Mutating a minibinder against a Clostridium LysM protein

The target was a LysM peptidoglycan-binding domain-containing protein from Clostridium.

Target sequence: MDFYIKYSDSEMLMLPVTPSDFTIQAGNNTQNVTVTNIGELSLWGPEKLRSISIQSFFPYRFHSSYCSYRGFPKPWDCIETINKWRNSGKPIRLLIIDRSREVDINIEMLIETLDASMRDASGDVYFTLAFKEYRRVKLEQVKGNQNIEPVRPTPPTVPSKPSSGQRTHKVVSGDTLWGLAKKYYGNGSKYPTIFNANKDKIKDPNLILTGWVLVIP

Starting binder sequence: QSFVDAIEFMSARGLFADSPQAFIDEANALGDEAFGRIVDRKRRRQGLPPLSDAEMQRVFTLYLRFFRQ

Structure prediction before any mutation:
């Protein structure tokens, strides 16, 4: 049984590892409507859209014991692709094809959620996908909304000199642990050294307060 | 925070010029001291200015939490 997520004629992903099981959920909708002179009424709604949940993993390497094909995209590339499709707001087509090449499932769906995790150092990525059936309606669409991207600058400099033992730095506006590690160690990636020396004050490495005196080991 | 949120945040900052997997593999292979240079190279290839120190710290923190092996 082969699982395909088709976004367009040119963008499709076959799952490298077939899920052993999947769940379909359906039901009827009811809703309450308030009428001014009568009060609240309970109305029977249209049939509830179907939901499908799938759990599997994206393997880092091919293994003939569980991979359906060779040359599949690497795990985080798969995750990014699916998440871009989810964020597009466009439906995908979920195709599930049995071993006789008959189509068991062919449903237009929205990707509702994508959860991912790693469980070991193999590079394999485990995921849960939740789909909701997409139903086309004849409506005018209403557009909404916007991007915001802030930008900002710059510290002054103070000379420093290593001495035996510990040194300190008083936090000023615009300081970051990355910037301090770059200043004192030549590389911002060493900021965990400053963070770990100041855990009594610093709870979040991305948040240091003006006026703090930090130990620079 | 989640792995998917981390991928989304790092993608929005132009770290994935080639692909997320290529970035993560390169950062793991070259080590933490190369991280800033890798990010700057990926952004430069896209015509983007360098990240601020604050944004660089945020993406490196996510890398350490979720993707460093």
């Amino acid at each position: 049984m082969d699982f395909y997520i088709k976004y367009s004629d040119s963008e499709m992903l076959m799952l490298p590892v077939t899920p052993s099981d999947f769940t379909i959920q359906a039901g009827n909708n009811t809703q309450n409507v308030t009428v001014t002179n009568i009060g609240e009424l309970s109305l029977w709604g249209p049939e509830k859209l179907r939901s499908i949940s799938i759990q599997s993993f994206f393997p880092y390497r091919f293994h003939s014991s569980y991979c359906s094909y060779r040359g599949f995209p690497k795990p985080w590339d798969c995750i990014e692709t699916i998440n871009k499709w989810r964020n597009s707001g466009k439906p995908i087509r979920l195709l599930i094809i049995d071993r006789s090449r008959e189509v068991d499932i062919n449903i237009e769906m929205l990707i509702e959620t994508l959860d991912a995790s790693m469980r070991d150092a193999s590079g394999d990525v485990y995921f849960t996908l939740a789909f909701k059936e997409y139903r086309r309606v004849k409506l005018e669409q209403v557009k909404g909304n916007q991007n915001i991207e802030p930008v900002r600058p710059t510290p002054p400099t103070v000379p420093s000199k290593p001495s035996s033992g510990q040194r300190t730095h008083k936090v000023v506006s615009g300081d970051t642990l990355w910037g301090l590690a770059k200043k004192y160690y030549g590389n911002g990636s060493k900021y965990p050294t400053i963070f770990n020396a100041n855990k009594d004050k610093i709870k979040d490495p991305n948040l240091i307060l003006t006026g703090w005196v930090l130990v620079i080991p | 925070q989640s792995f998917v949120d981390a991928i989304e945040f790092m993608s929005a900052r132009g770290l994935f010029a080639d692909s997320p997997q290529a970035f993560i593999d390169e950062a793991n292979a070259l080590g933490d001291e190369a991280f800033g240079r890798i990010v700057d190279r990926k952004r430069r290839r896209q015509g983007l200015p360098p990240l601020s120190d604050a944004e660089m710290q945020r993406v490196f923190t996510l890398y350490l939490r979720f993707f460093r092996q």

All structures and outcomes here were computed, and none was confirmed by experiment.

The first variant changed binder Glu8 to Tyr in helix 1, where the glutamate had hydrogen-bonded to target Asn83 and Asn87. It was predicted to bind worse than the starting design, which remained the reference, the best design so far. The variant could not be placed reliably on the target. A tyrosine may be unable to bridge two amides as a carboxylate can.

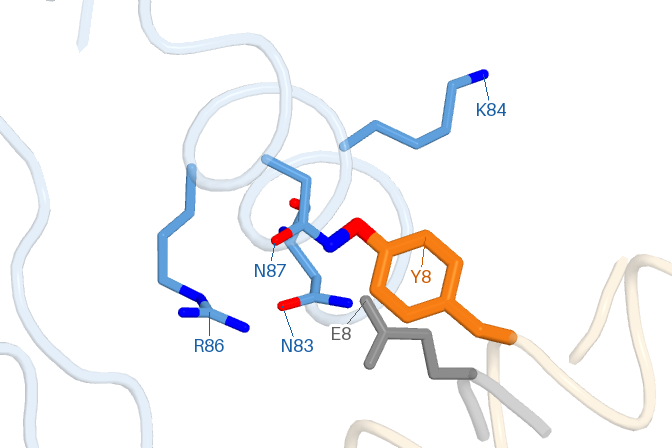
Binder Glu8 to Tyr near target Asn83 and Asn87, with the old side chain gray, the new one orange and target residues blue. In every panel, a dashed line is a polar contact in that particular model; a bond that most other predictions lack is treated as absent in the text.

Binder Glu8 to Leu was paired with Glu33 to Lys in helix 3. Glu8 had engaged the two asparagines, while Glu33 had formed a salt bridge with target Lys190 and a backbone hydrogen bond to target Asn187. Predicted binding was weaker, and the pose was uncertain. Leucine offers no side-chain hydrogen bonds and lysine would face a like charge, so either could have contributed.

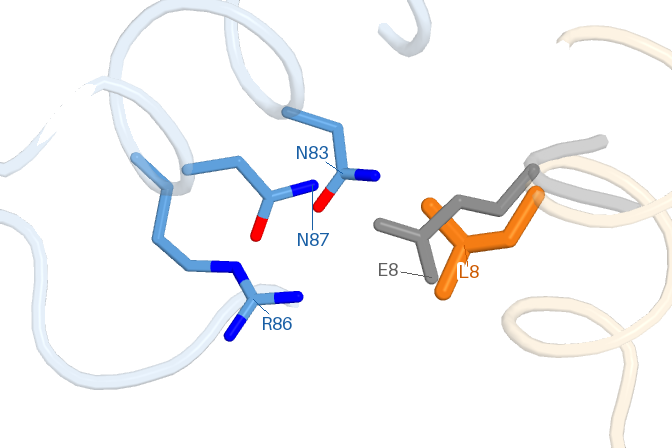
Binder Glu8 to Leu, overlaid on the reference pose beside target Asn83, Arg86 and Asn87.

Another variant combined binder Glu8 to Phe, again opposite the asparagines, with Phe60 to Ala in helix 4. Phe60 had rested against target Trp178, Ser189 and Tyr191. The pair came out far behind in the prediction, with no dependable pose. Removing a ring from that aromatic patch plausibly compounded the loss of hydrogen bonding at position 8.

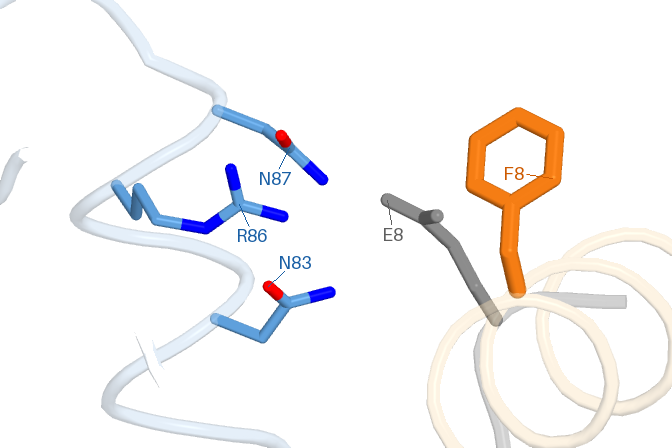
Binder Glu8 to Phe, overlaid on the reference pose beside target Asn83, Arg86 and Asn87.

Binder Gln57 to Arg was tried alone. This helix 4 glutamine had hydrogen-bonded to the target backbone at Leu177, Trp178 and Pro205, and to target Asn206, while lying against Leu177, Trp178 and Tyr191. Predicted binding was far weaker, and no reliable complex emerged. An amide both donates and accepts hydrogen bonds, whereas arginine's longer, charged side chain only donates and probably did not fit.

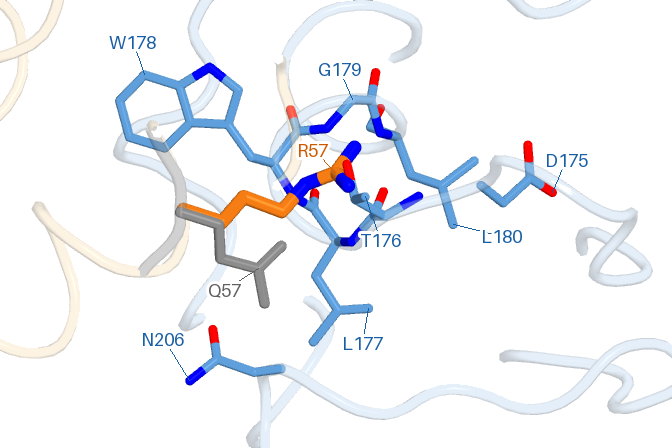
Binder Gln57 to Arg, overlaid on the reference pose near target Leu177, Trp178 and Asn206.

Next came binder Val4 to Thr in helix 1 with Phe67 to Met in helix 4. The valine had touched target Asn83 and Leu114, and the phenylalanine target Trp76. Predicted binding was about the same, and neither mutation was kept. Thr4 retained both neighbors and added a hydrogen bond to target Arg86, and Met67 still reached Trp76. Binder Phe3 traded target Ser117 and Met118 for Ile79, Leu114 and Asp115, while binder Ile7 lost Trp76. These gains and losses may have canceled.

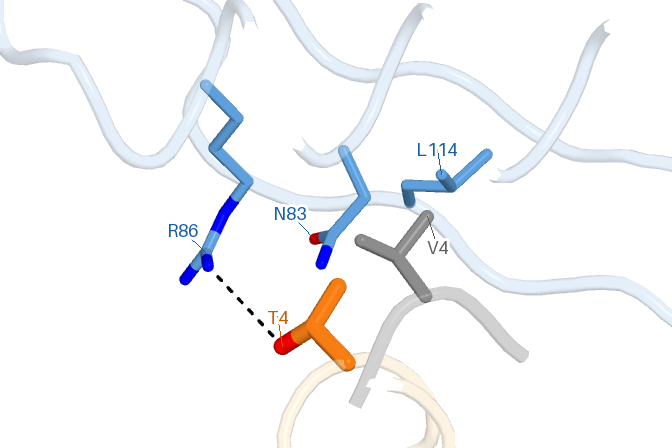
Binder Val4 to Thr near target Asn83, Arg86 and Leu114, with the reference binder overlaid on the variant's pose.

Binder Ile24 to Val shortened a helix 2 side chain that had leaned on target Trp76. The variant was predicted to bind worse. Valine still touched the tryptophan, so no lost partner explained the result, though with one carbon fewer it may have covered the ring less fully.

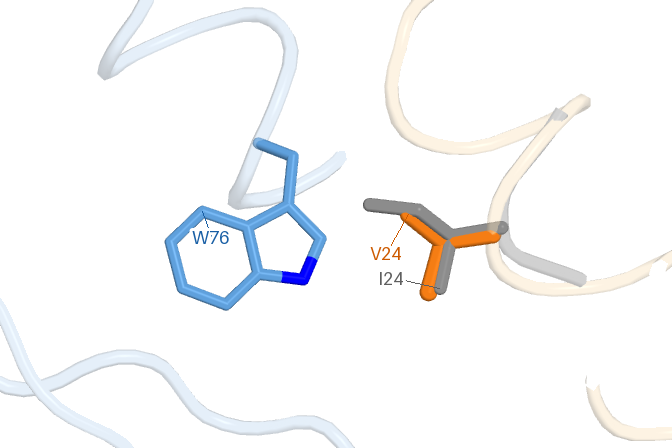
Binder Ile24 to Val beside target Trp76.

Binder Glu33 to Phe replaced only the acid that had paired with target Lys190, next to Asn187. This variant came out far behind in the prediction, and its placement was unreliable. Losing the salt bridge was a likely cost, perhaps aggravated by putting a bulky nonpolar ring against a polar loop.

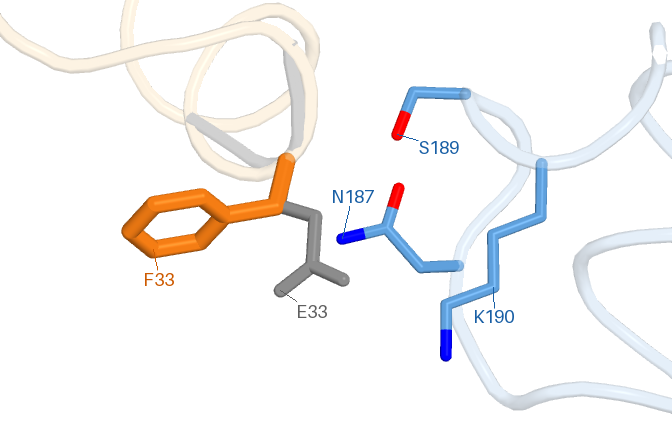
Binder Glu33 to Phe near target Asn187, Ser189 and Lys190.

The same salt-bridge position was changed in binder Glu33 to Ser, together with Phe66 to Asn in helix 4, where the ring had grazed target Met118. Predicted binding was weaker than for the reference, with no trustworthy pose. Serine is polar but short and uncharged, so the result again fitted a preference for an acid opposite Lys190, although position 66 may have shared in the loss.

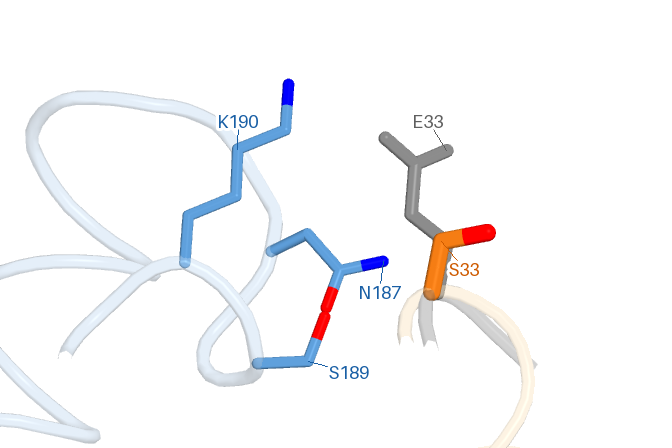
Binder Glu33 to Ser near target Asn187, Ser189 and Lys190.

Binder Phe3 to Tyr added a hydroxyl to a helix 1 ring that had sat against target Trp76, Ala116, Ser117 and Met118. The variant was predicted to bind better and became the reference. Tyrosine touched the same residues and showed no new hydrogen bond, so the contacts did not explain the gain.

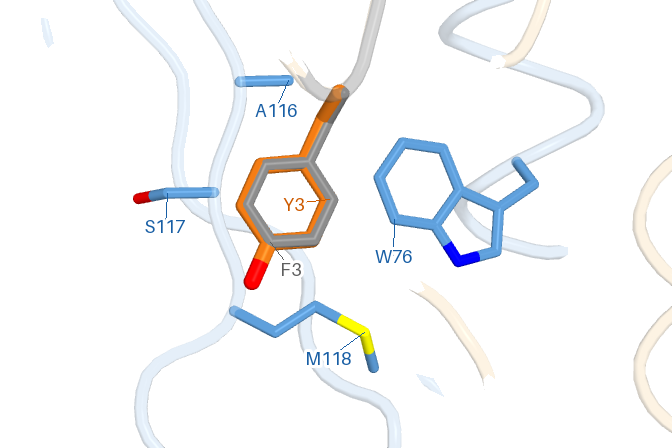
Binder Phe3 to Tyr among target Trp76, Ala116, Ser117 and Met118.

With Tyr3 carried forward, binder Gln21 to Glu was combined with Phe67 to Ala. Gln21, in helix 2, had contacted target Tyr60, Lys74 and Trp76, hydrogen-bonding to the Trp76 backbone and, through its own backbone, to target Asp77. Phe67 had also touched Trp76. Predicted binding was far weaker. The binder adopted a different pose, in which neither new residue held a consistent contact. Losing an amide donor, a large ring or both may have loosened the arrangement around Trp76.

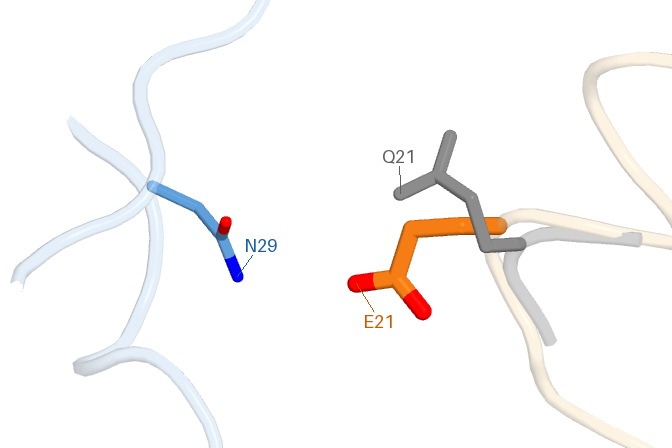
Binder Gln21 to Glu near target Asn29, with the reference binder overlaid on the variant's pose.

In helix 3, binder Asp32 to Ser accompanied Phe35 to Ala. The Asp32 backbone had hydrogen-bonded to target Ser189, and Phe35 had only brushed target Trp178. The variant was predicted to bind far worse and could not be positioned with confidence. Those contacts hardly explained so large a loss, since serine has the same backbone. Phe35 may have supported the binder's own fold, but its effect was not isolated.

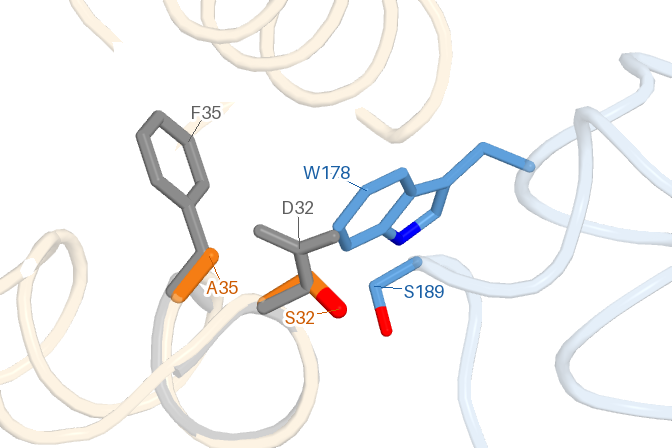
Binder Asp32 to Ser and Phe35 to Ala, overlaid on the reference pose near target Trp178 and Ser189.

Binder Phe16 to Tyr, at a loop position that had lightly touched target Glu80, was tried with Gln21 to Gly, which removed the side chain lying against target Tyr60, Lys74 and Trp76. The pair came out behind in the prediction. The pose changed, leaving neither position in steady contact. Both variants lacking Gln21 had now moved, suggesting that it helped hold the reference pose, although each carried a second mutation.

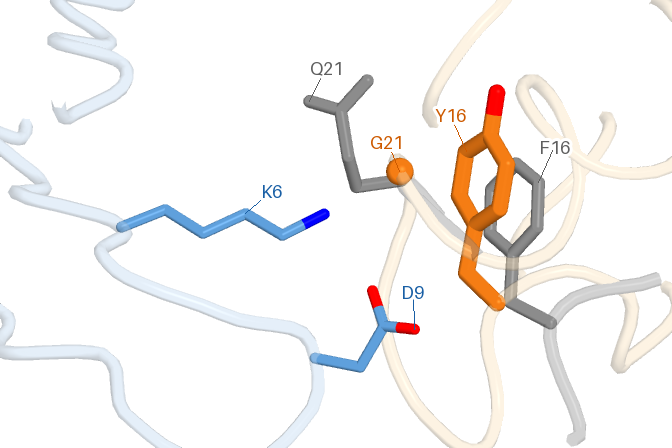
Binder Gln21 to Gly and Phe16 to Tyr near target Lys6 and Asp9, with the reference binder overlaid on the variant's pose.

Binder Ser19 to Gly was then paired with Gln57 to Asn. The loop serine had hydrogen-bonded to target Asp77, and the glutamine to target Asn206 and the backbone of Leu177, Trp178 and Pro205. Predicted binding was stronger, and both mutations joined the reference. Asn57 kept all those hydrogen bonds and still lay against target Trp178 and Tyr191, while Gly19 only skimmed target Asp77 and Glu80. Binder Pro20 gained contact with Asp77, binder Phe35 settled against Trp178, and the backbone of binder Arg58 bonded to Asn206. The shorter amide may have drawn helix 4 closer, or glycine may have eased the turn into helix 2; the variant did not separate the two.

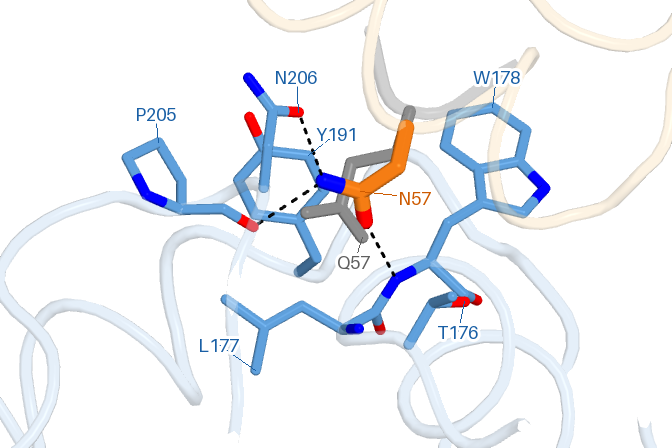
Binder Gln57 to Asn among target Leu177, Trp178, Tyr191, Pro205 and Asn206.

The next variant made binder Tyr3 to Arg and Asn57 to Tyr. Tyr3 had touched target Trp76 and Ala116 through Met118, and Asn57 had made the hydrogen bonds around target Trp178 and Asn206. It came out far behind in the prediction, without a reliable pose. Like arginine earlier, tyrosine at position 57 was probably too large to stand in for an amide, though losing the ring at position 3 could also have mattered.

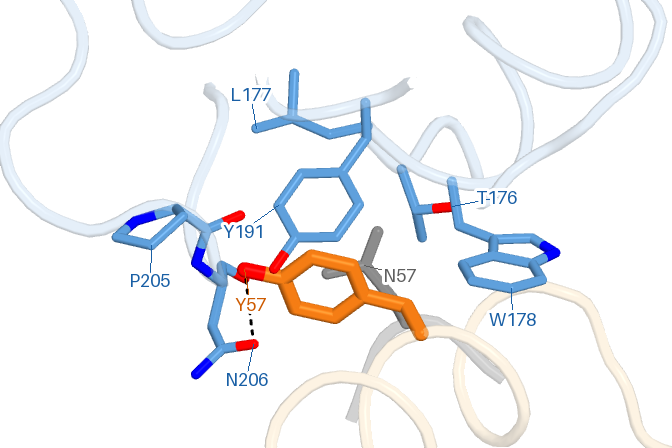
Binder Asn57 to Tyr among target Leu177, Trp178, Tyr191, Pro205 and Asn206.

Binder Phe16 to Arg was combined with Phe60 to Leu. The first ring had made glancing contact with target Glu80, and the second had rested on target Trp178, Ser189 and Tyr191. Predicted binding was far weaker, and the placement was uncertain. Together with the earlier alanine, this suggested that position 60 needed a broad aromatic face, but neither replacement was tested alone.

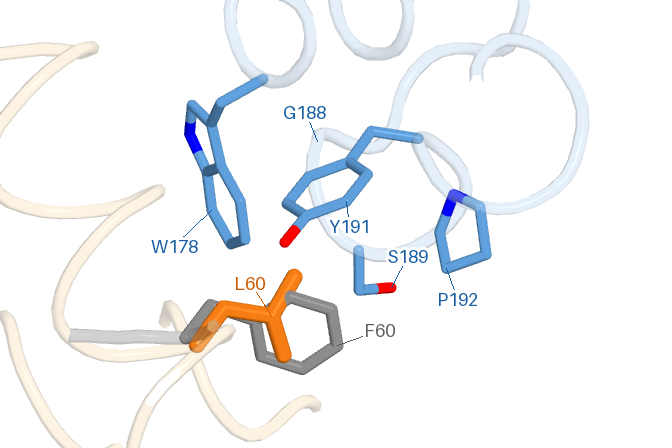
Binder Phe60 to Leu, overlaid on the reference pose near target Trp178, Ser189, Tyr191 and Pro192.

Binder Ser11 to Ala in helix 1 went with Pro20 to Met in helix 2. The serine had hydrogen-bonded to target Glu80, and the proline had touched target Trp76, Asp77 and Glu80. This variant came out ahead in the prediction and became the reference. The pose shifted, and neither new residue kept a steady hold on the target. Binder Tyr3 left target Trp76, Ala116 and Ser117. Elsewhere, binder Arg44 gained a salt bridge with target Asp2, and target Tyr4 met both the backbone of binder Leu48, through a hydrogen bond, and binder Pro49. The benefit therefore seemed indirect, perhaps because giving up one patch allowed another to engage.

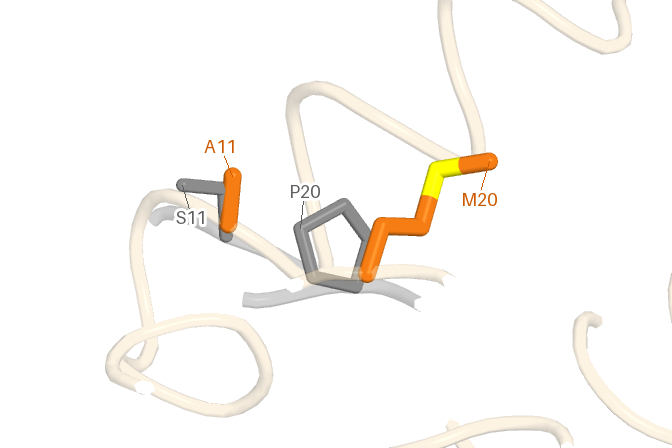
Binder Pro20 to Met and Ser11 to Ala, with the previous reference overlaid on the variant's pose and no target residue near enough to draw.

In helix 4, binder Asp53 to Tyr was paired with Thr61 to Met. Asp53 had formed a salt bridge with target Lys182 and touched target Trp178 and Gly179, while Thr61 had hydrogen-bonded to target Tyr191. The variant was predicted to bind far worse and gave no dependable pose. Both mutations put a larger side chain in place of a small polar one, so lost pairing or crowding at either site could have been responsible.

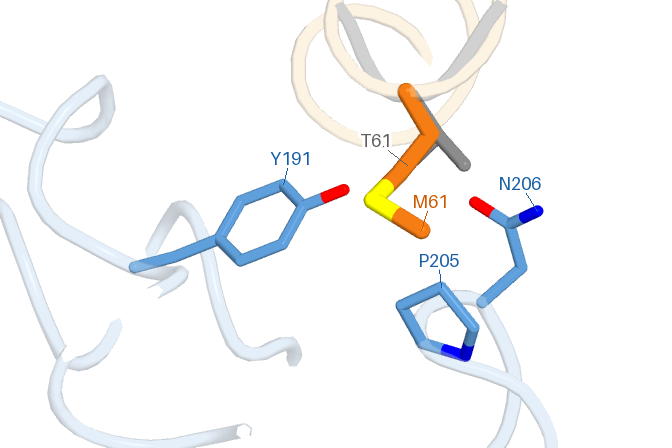
Binder Thr61 to Met, overlaid on the reference pose near target Tyr191, Pro205 and Asn206.

The best design overall carried Phe3 to Tyr, Ser11 to Ala, Ser19 to Gly, Pro20 to Met and Gln57 to Asn. It was predicted to bind far better than the start, with a confidently modelled interface.

Final binder sequence: QSYVDAIEFMAARGLFADGMQAFIDEANALGDEAFGRIVDRKRRRQGLPPLSDAEMNRVFTLYLRFFRQ

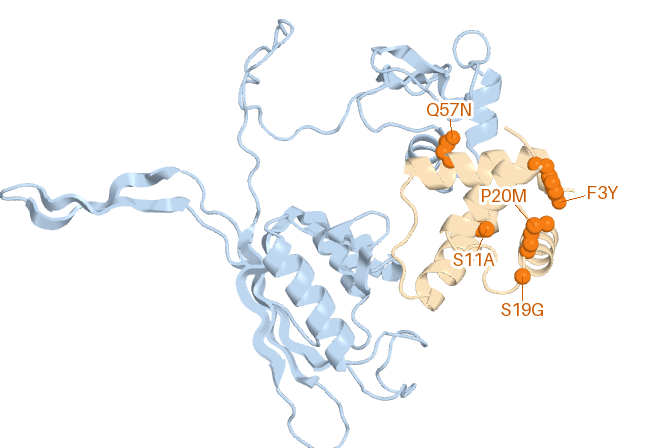
The whole final complex, with the target pale blue, the binder pale orange and side chains that differ from the start as orange spheres.

The predictions favored a binder whose helix 4 lay on the target surface around Trp178 and Tyr191. On the binder, that meant an amide at position 57 to bond with the target backbone, asparagine in the best design, along with an aromatic ring at 60 and Met56 against the tryptophan. Around these sat binder acids at 33 and 53, facing target Lys190 and Lys182, and a small hydroxyl side chain at 61 facing target Tyr191. Backbone hydrogen bonds from binder positions 32, 33 and 58 completed the patch. The preferences at 53, 60 and 61 rested on paired mutations and were less certain.

In the final pose, binder Asp40 and Arg44 also paired with target Arg99 and Asp2, and the binder loop of Leu48, Pro49 and Pro50 covered target Tyr4, Met12, Leu95 and Ile97, although no variant tested those positions. The early contacts around target Trp76 appeared to matter in the original pose but were absent from the final interface. The predictions argued against bulky residues at binder position 57, smaller side chains at 60, and removing the acids that faced the target's lysines. They also suggested caution in stripping away rings such as binder Phe35, even where contact with the target looked slight.